Designing a nanobody against Vibrio ribosome modulation factor

The target was ribosome modulation factor from Vibrio, possibly a single domain of it: MNVDASANYNRLIYPLPTNEEAYSALSLFIERLEDLTMKRQKRDRLERAQSQGYKAGLNGRSSDTCPYQQTDAKSQWLGGWRDAKGDMESGLYK

The starting nanobody, numbered sequentially rather than by an antibody scheme: QVQLVESGGGLVQAGASLRLSCAASGSISSSNIIMMGWYRQAPGKQRELVAAIDSGSGDTNYADSVKGRFTISRDRAKNMVYLQMNSLKPEDTAVYYCNFDYKLDGEAKFSWGQGTQVTVSS

Backbone model:
Amino acid sequence: MNVDASANYNRLIYPLPTNEEAYSALSLFIERLEDLTMKRQKRDRLERAQSQGYKAGLNGRSSDTCPYQQTDAKSQWLGGWRDAKGDMESGLYK
Amino acid sequence: QVQLVESGGGLVQAGASLRLSCAASGSISSSNIIMMGWYRQAPGKQRELVAAIDSGSGDTNYADSVKGRFTISRDRAKNMVYLQMNSLKPEDTAVYYCNFDYKLDGEAKFSWGQGTQVTVSS
């Protein structure tokens, strides 16, 4: 609100946002973009883990060959591995 | 193979809580259990992971739809896994299955329970 300089420059309808206001808005937008990117990257990683587990199961590899230590990827890999075993027993695979 | 039995399901109102339990029968050392988890399947949908826990480390993984509301835990001495389900929603209605990944005689194996129904009315 303290943006008065001269009369001619004050003919603008609205004052420009301060650097703090612009920085705050940009910071919130960047935080949202980073969150969305992290969620997509995690989803893609987990899908790859599941697919790798499925392939390992089809190839007759033990679940001990799971390369993941993180519990989210490990649980997805094991899920894929179990799905492959079930598909082989039912004859749904090639 | 190890037999698994789920319990604790039921019919509740939205916002209520339930606690599911899963017990492994048979002789299996807790050191041979690798991963335990809860999955669910609603009518007409594919079975989905709800929560998993590494038996050794205790590290957990949750589906995004249940984070902050559900808690998986285990009792290593009893070879049990639990799912505390809080703030239940009608969308949580499903048959819930427990799953163990384990080793038996050096071979990697897994078992599913028969399932327990959870129904959440609005």
């Amino acid at each position: 609100m303290n943006v008065d300089a001269s009369a001619n420059y004050n003919r603008l309808i609205y004052p420009l946002p301060t650097n703090e206001e612009a920085y705050s808005a940009l910071s919130l937008f960047i935080e949202r973009l980073e969150d969305l990117t992290m969620k997509r990257q995690k989803r893609d990683r987990l899908e790859r883990a599941q697919s790798q587990g499925y392939k390992a199961g089809l190839n007759g590899r033990s679940s001990d060959t799971c390369p993941y230590q993180q519990t989210d990827a490990k649980s997805q890999w094991l899920g894929g591995w179990r799905d492959a075993k079930g598909d082989m027993e039912s004859g749904l695979y090639k | 193979q190890v037999q698994l039995v789920e319990s604790g399901g039921g019919l509740v109102q939205a916002g209520a809580s339930l606690r599911l339990s899963c017990a492994a029968s048979g002789s299996i050392s807790s050191s041979n259990i690798i991963m335990m988890g809860w999955y669910r399947q609603a009518p007409g949908k594919q079975r989905e992971l709800v929560a998993a826990i590494d038996s050794g480390s205790g590290d957990t993984n949750y589906a995004d739809s249940v984070k902050g509301r559900f808690t998986i835990s285990r009792d290593r001495a009893k070879n049990m896994v639990y799912l505390q389900m809080n703030s239940l929603k009608p969308e949580d209605t499903a048959v819930y299955y427990c799953n163990f990944d384990y080793k038996l005689d050096g071979e990697a194996k897994f078992s599913w329970g028969q399932g327990t129904q959870v129904t959440v009315s609005s």

All structures and binding effects here were computed rather than measured, and they may be mistaken.

Trial 1. N32G and M35W together were a large predicted loss for binding, and the starting design remained the template, the best design so far. In the binder's CDR1, N32 had made no steady contact, while M35 had lain against the target's K74 and L78. The variant had no reliable pose. A rigid indole may have fitted poorly where flexible methionine had sat, but glycine could also have loosened the loop.

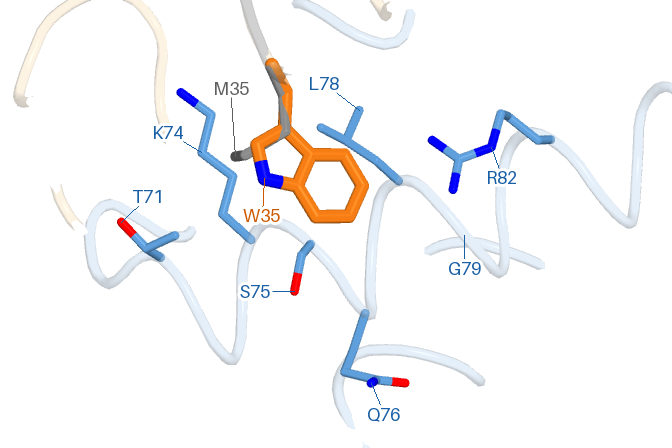
M35W overlaid on the earlier pose near target K74 and L78, with the old side chain gray, the new one orange and target residues blue. These views use one predicted model apiece and draw its polar contacts as dashes; the description keeps to bonds found in a majority of the models.

Trial 2. D59E was expected to leave binding about unchanged and was not kept. In CDR2, the binder's D59 had only grazed the target's T71. Glutamate, one methylene longer, packed against T71 and hydrogen-bonded to it. Such a bond may do little more than replace bonds to water, so an added contact need not bring a gain.

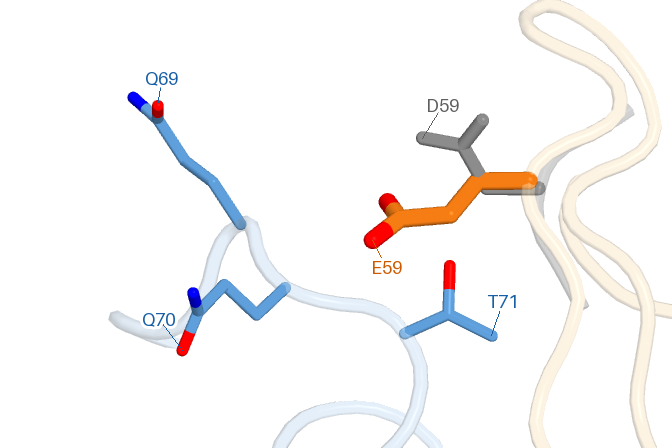
D59E with target Q69, Q70 and T71.

Trial 3. The computed binding call for N99W was a large loss. The binder's N99, in CDR3, had hydrogen-bonded to the target's R82 and rested against it. With tryptophan, no convincing complex emerged. An amide oxygen can accept a hydrogen bond from arginine, whereas indole offers no such oxygen and needs much more room, and either difference could have mattered.

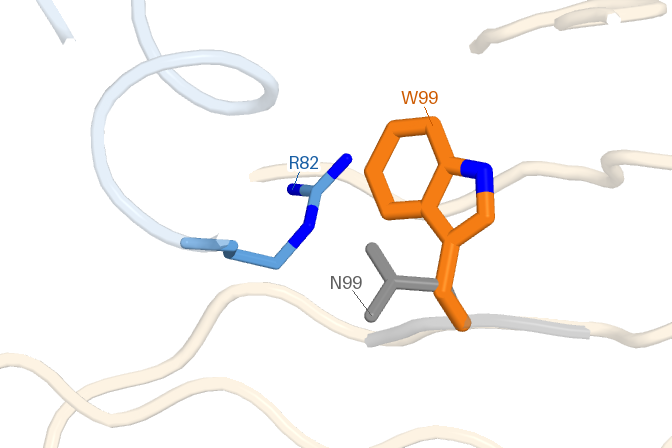
N99W overlaid on the earlier pose beside target R82.

Trial 4. The complex bearing T60N and A108W was predicted to be about as tight as the template's, which stayed in place. In the binder's CDR2, T60 had brushed the target's T71, and N60 made no steady contact. In CDR3, A108 had sat against the target's S63 and W81. The variant bound in a different pose, with W108 against the target's Q52 and K55 and a backbone hydrogen bond to its N59. The tie therefore said little about tryptophan at the original site.

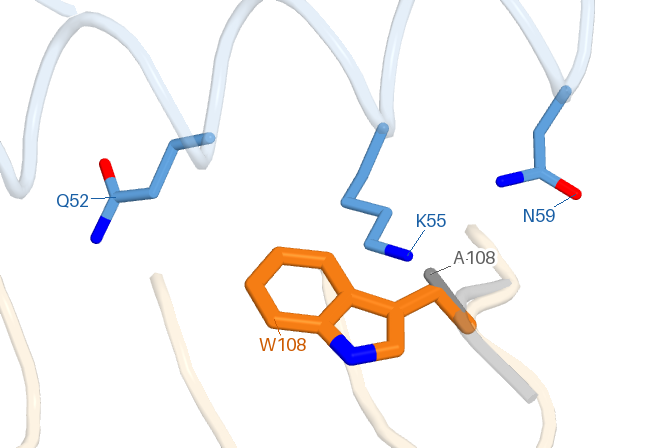
A108W with target Q52, K55 and N59, the old binder overlaid on the new pose.

Trial 5. By prediction, N61I with F110L was a severe loss for binding. The binder's N61, in CDR2, had packed against the target's T71 and D72 and hydrogen-bonded to S75. Its F110, in CDR3, had lain against the target's W81, R82 and K85. The variant could not be placed with confidence. Leucine lacks the flat aromatic face that suits tryptophan and arginine neighbors, a plausible cause, although isoleucine's share was unknown.

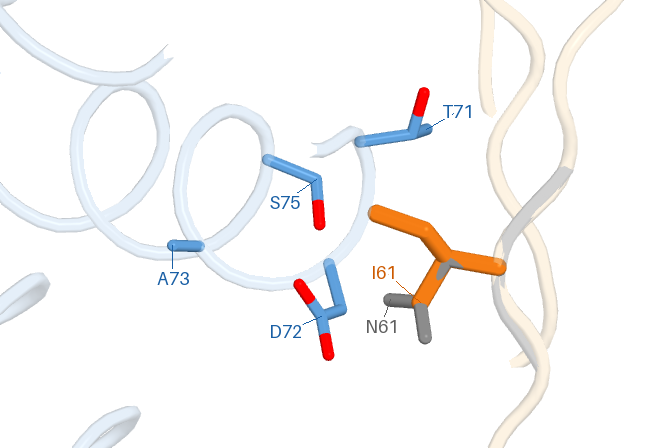
N61I overlaid on the earlier pose near target T71, D72 and S75.

Trial 6. D54Y was expected to weaken binding greatly. The binder's D54, in CDR2, had formed a salt bridge with the target's K74. Tyrosine removed the negative charge and added a bulky ring, and no dependable pose remained. This single replacement suggested that K74 needed a compact acidic partner, though it did not separate charge from size.

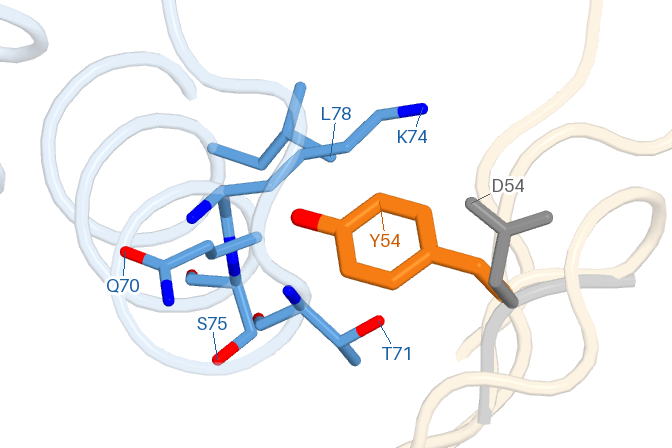
D54Y overlaid on the earlier pose near target T71, K74 and L78.

Trial 7. For A52V with F110M, the computed binding call was a heavy loss. The binder's A52, in CDR2, had lightly touched the target's T71 and S75, and the variant had no credible pose. Valine may have crowded that spot, or methionine may have been a poor substitute for the phenyl ring against the target's W81, R82 and K85. The pairing left both explanations open.

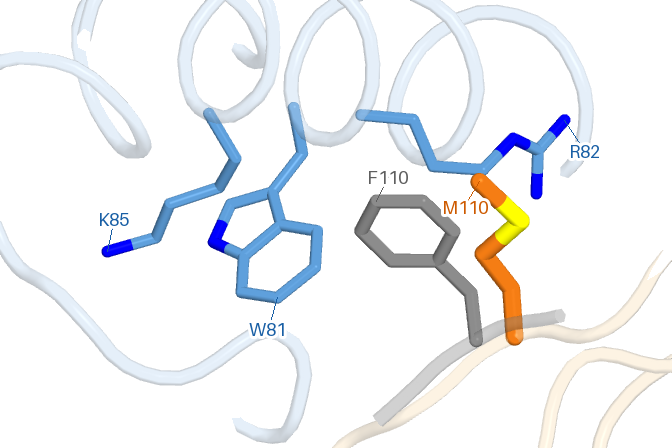
F110M with target W81, R82 and K85.

Trial 8. With N61T and K103N, the modelled complex was far looser than the template's. The binder's K103, in CDR3, had packed against the target's D64 and formed a salt bridge with it, which a short, neutral asparagine could not do. Threonine also shortened the side chain that had reached the target's S75. No trustworthy pose was found, so neither replacement could be blamed alone.

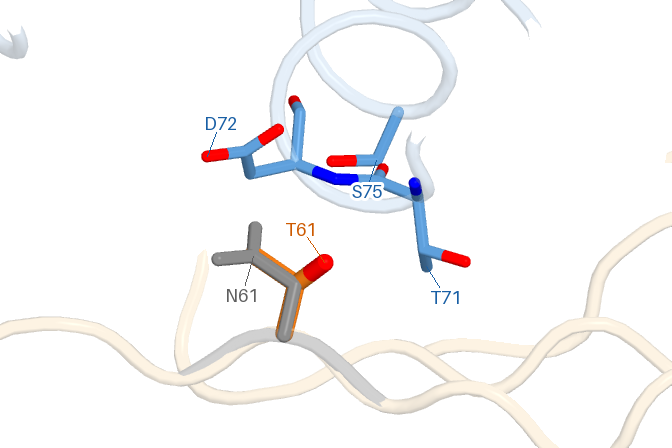
N61T overlaid on the earlier pose near target T71, D72 and S75.

Trial 9. N99Y and A108V amounted to a large predicted loss for binding. Both enlarged CDR3 side chains, one facing the target's R82 and the other its S63 and W81, and the binder no longer had a well-defined placement. The result echoed N99W and hinted that position 99 had no room for a ring, though valine might have contributed.

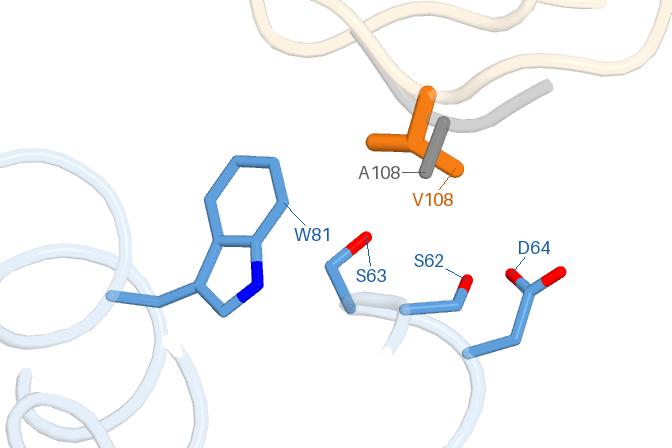
A108V with target S62, S63, D64 and W81.

Trial 10. N99Q was expected to strengthen binding, and this variant became the template. Like asparagine, the binder's Q99 hydrogen-bonded to the target's R82 and packed against it, so the contacts alone did not explain the gain. The extra methylene may have let the amide meet arginine at a better distance or angle, without the bulk of the aromatic replacements.

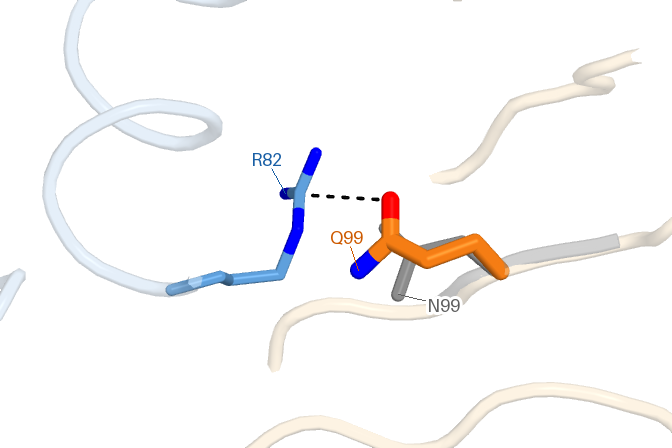
N99Q beside target R82.

Trial 11. The predicted binding call for D101K with K103N was a large loss. In CDR3, the binder's D101 had packed against the target's L78 and R82 and formed a salt bridge with R82, whereas K103 only skimmed the target's D64 in this template. The variant lacked a reliable pose. Lysine at 101 would have put a positive charge beside arginine, a likely source of repulsion, but K103N was not cleared of blame.

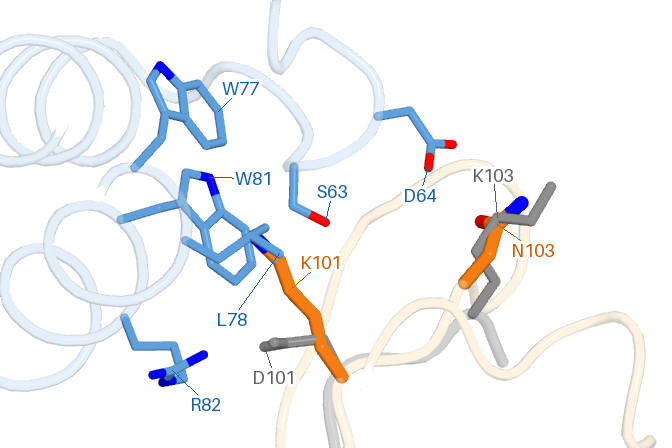
D101K and K103N overlaid on the earlier pose near target D64, L78 and R82.

Trial 12. The complex carrying A108T and K109T was predicted to be looser than the template's. The binder's A108 had rested on the target's S63 and W81, and its CDR3 neighbor K109 had made no steady contact. The pose shifted, bringing T108 against the target's S51 and Q52 and T109 just within reach of K55. This arrangement was apparently poorer, but which threonine prompted it was unclear.

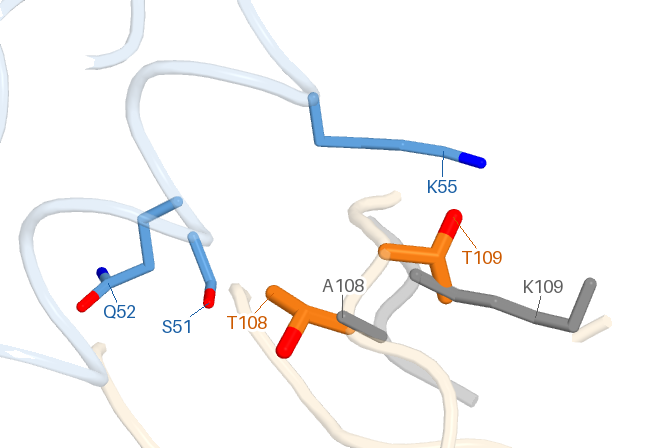
A108T and K109T with target S51, Q52 and K55, the old binder overlaid on the new pose.

Trial 13. A108Y was a predicted gain for binding and joined Q99 in the template. Where alanine had met the target's S63 and W81, the binder's Y108 lay against S62 and D64 in the same target loop as S63. The ring may have found useful surface along that loop. The gain came even though the binder's D101 lost its packing against the target's L78.

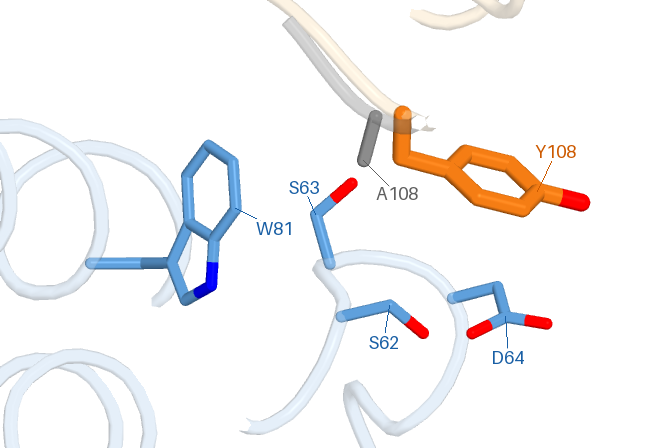
A108Y with target S62, S63, D64 and W81.

Trial 14. M35H was expected to weaken binding sharply. In this template, the binder's M35 had nestled against the target's T71, K74 and L78, and with histidine the pose became uncertain. Methionine can bend to fit leucine and the hydrocarbon stem of lysine, while imidazole is rigid and polar. Taken with the M35W variant, this suggested a preference for a flexible nonpolar chain.

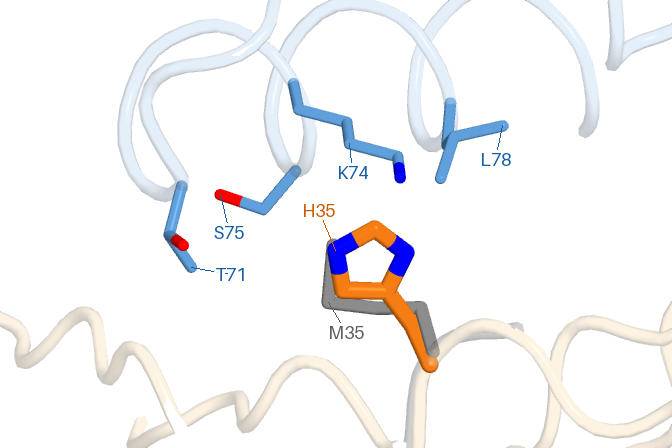
M35H overlaid on the earlier pose near target T71, K74 and L78.

Trial 15. The computed binding call for D101N was a steep loss. The binder's D101 had held a salt bridge to the target's R82, and the variant had no convincing pose. Because asparagine keeps nearly the same shape while removing the charge, this trial gave unusually clean evidence that the negative charge mattered.

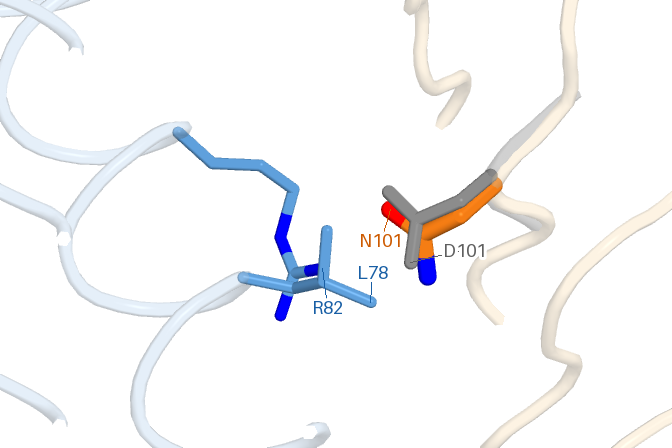
D101N overlaid on the earlier pose near target L78 and R82.

Trial 16. With N61T and Y108G, the modelled complex was tighter than the template's, and both replacements were carried forward. The binder's T61 still packed against the target's T71 and D72 but lacked the hydrogen bond to S75, while G108 only grazed the target's S62, S63 and W81. Elsewhere, the binder's M35 traded target T71 for S75, D101 regained L78, and K103 packed against D64. Smaller side chains may have let the binder settle better, though neither replacement could take sole credit. Threonine's acceptability here also cast suspicion on K103N in trial 8.

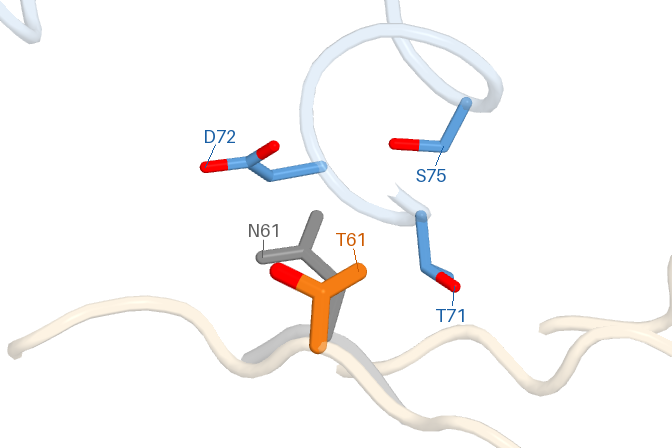
N61T with target T71, D72 and S75.

Trial 17. By prediction, D101E with F110L was a major loss for binding. The binder's D101 had touched the target's L78 and paired with R82, and F110 had lain against W81 and R82. No dependable pose survived. Glutamate kept the charge but may have overshot the salt bridge, while leucine again removed the aromatic face. Either could have been responsible.

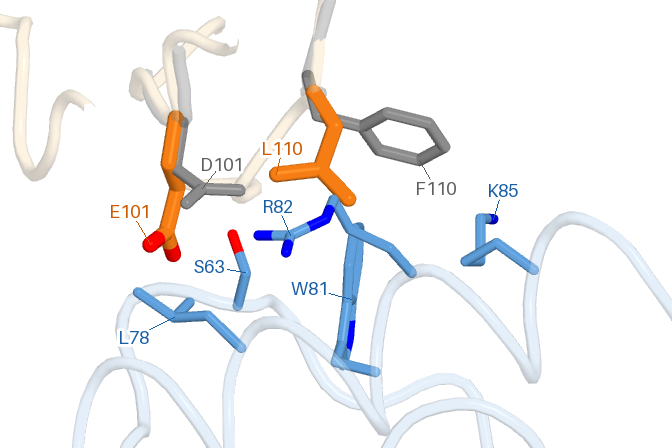
D101E and F110L overlaid on the earlier pose near target L78, W81 and R82.

Trial 18. K103H was expected to weaken binding greatly. The binder's K103 had packed against the target's D64, without a salt bridge in this template, and the histidine variant could not be placed reliably. Histidine is shorter and mostly neutral, so lysine's reach or its attraction to the nearby acid probably mattered. That reading also fitted both variants containing K103N.

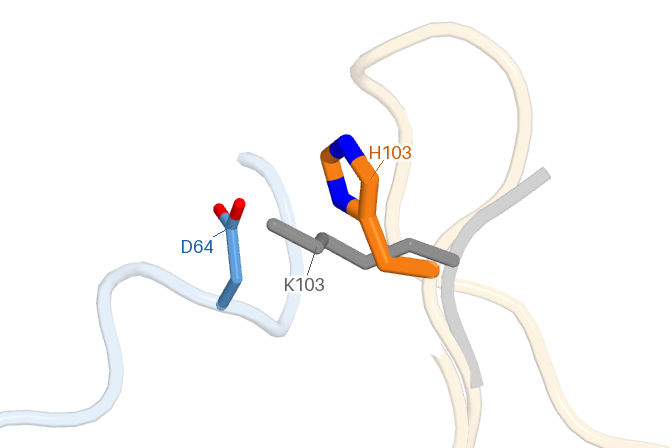
K103H overlaid on the earlier pose beside target D64.

Trial 19. The predicted binding call for T61L was essentially no change, so threonine stayed. The binder's L61 packed against the target's T71 and D72 just as T61 had. The position apparently accepted polar or nonpolar side chains, which made F110L the likelier cause of the loss in trial 5.

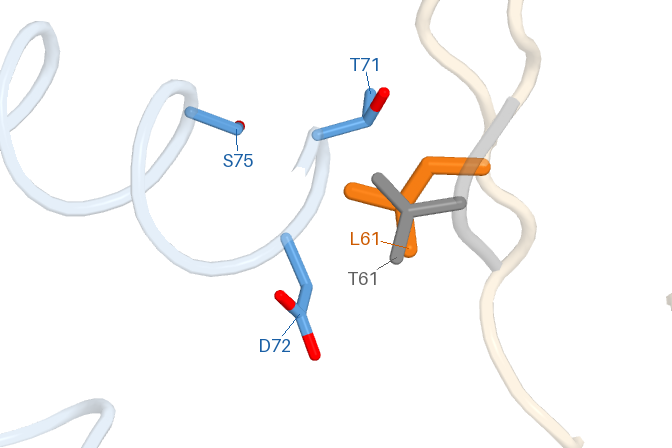
T61L with target T71, D72 and S75.

The best design overall came from trial 16 and differed from the start by N61T, N99Q and A108G. It was predicted to bind far better than the starting nanobody, although its modelled interface was only moderately confident.

Its sequence was: QVQLVESGGGLVQAGASLRLSCAASGSISSSNIIMMGWYRQAPGKQRELVAAIDSGSGDTTYADSVKGRFTISRDRAKNMVYLQMNSLKPEDTAVYYCQFDYKLDGEGKFSWGQGTQVTVSS

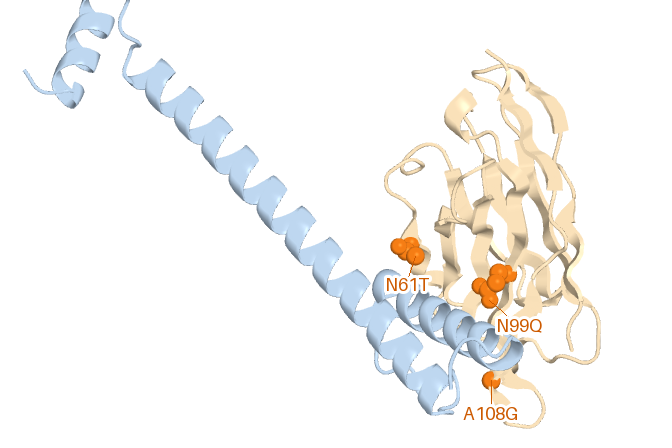
The final complex, with the target pale blue, the binder pale orange and the side chains that differ from the start as orange spheres.

The predictions favored a binder that held the target's helical face from K74 to R82 and reached the loop at D64. Target R82 was the focus, taking a salt bridge from the binder's D101 and hydrogen bonds from Q99 and framework Y39, which was never varied. Glutamine was the best residue tried at 99. An aromatic F110 against target W81 and R82 also appeared important, although it was only ever replaced alongside another residue. The binder's acidic D54 suited target K74, its flexible, nonpolar M35 suited K74, S75 and L78, and its long, basic K103 suited D64.

Binder positions 61 and 108 allowed more choice. Threonine and leucine served about equally at 61, while at 108 tyrosine improved on alanine and glycine did better still when paired with T61. The predictions argued against rings at binder positions 35 and 99, against giving up the charged residues at 54, 101 and 103, and, less certainly, against removing the ring at 110.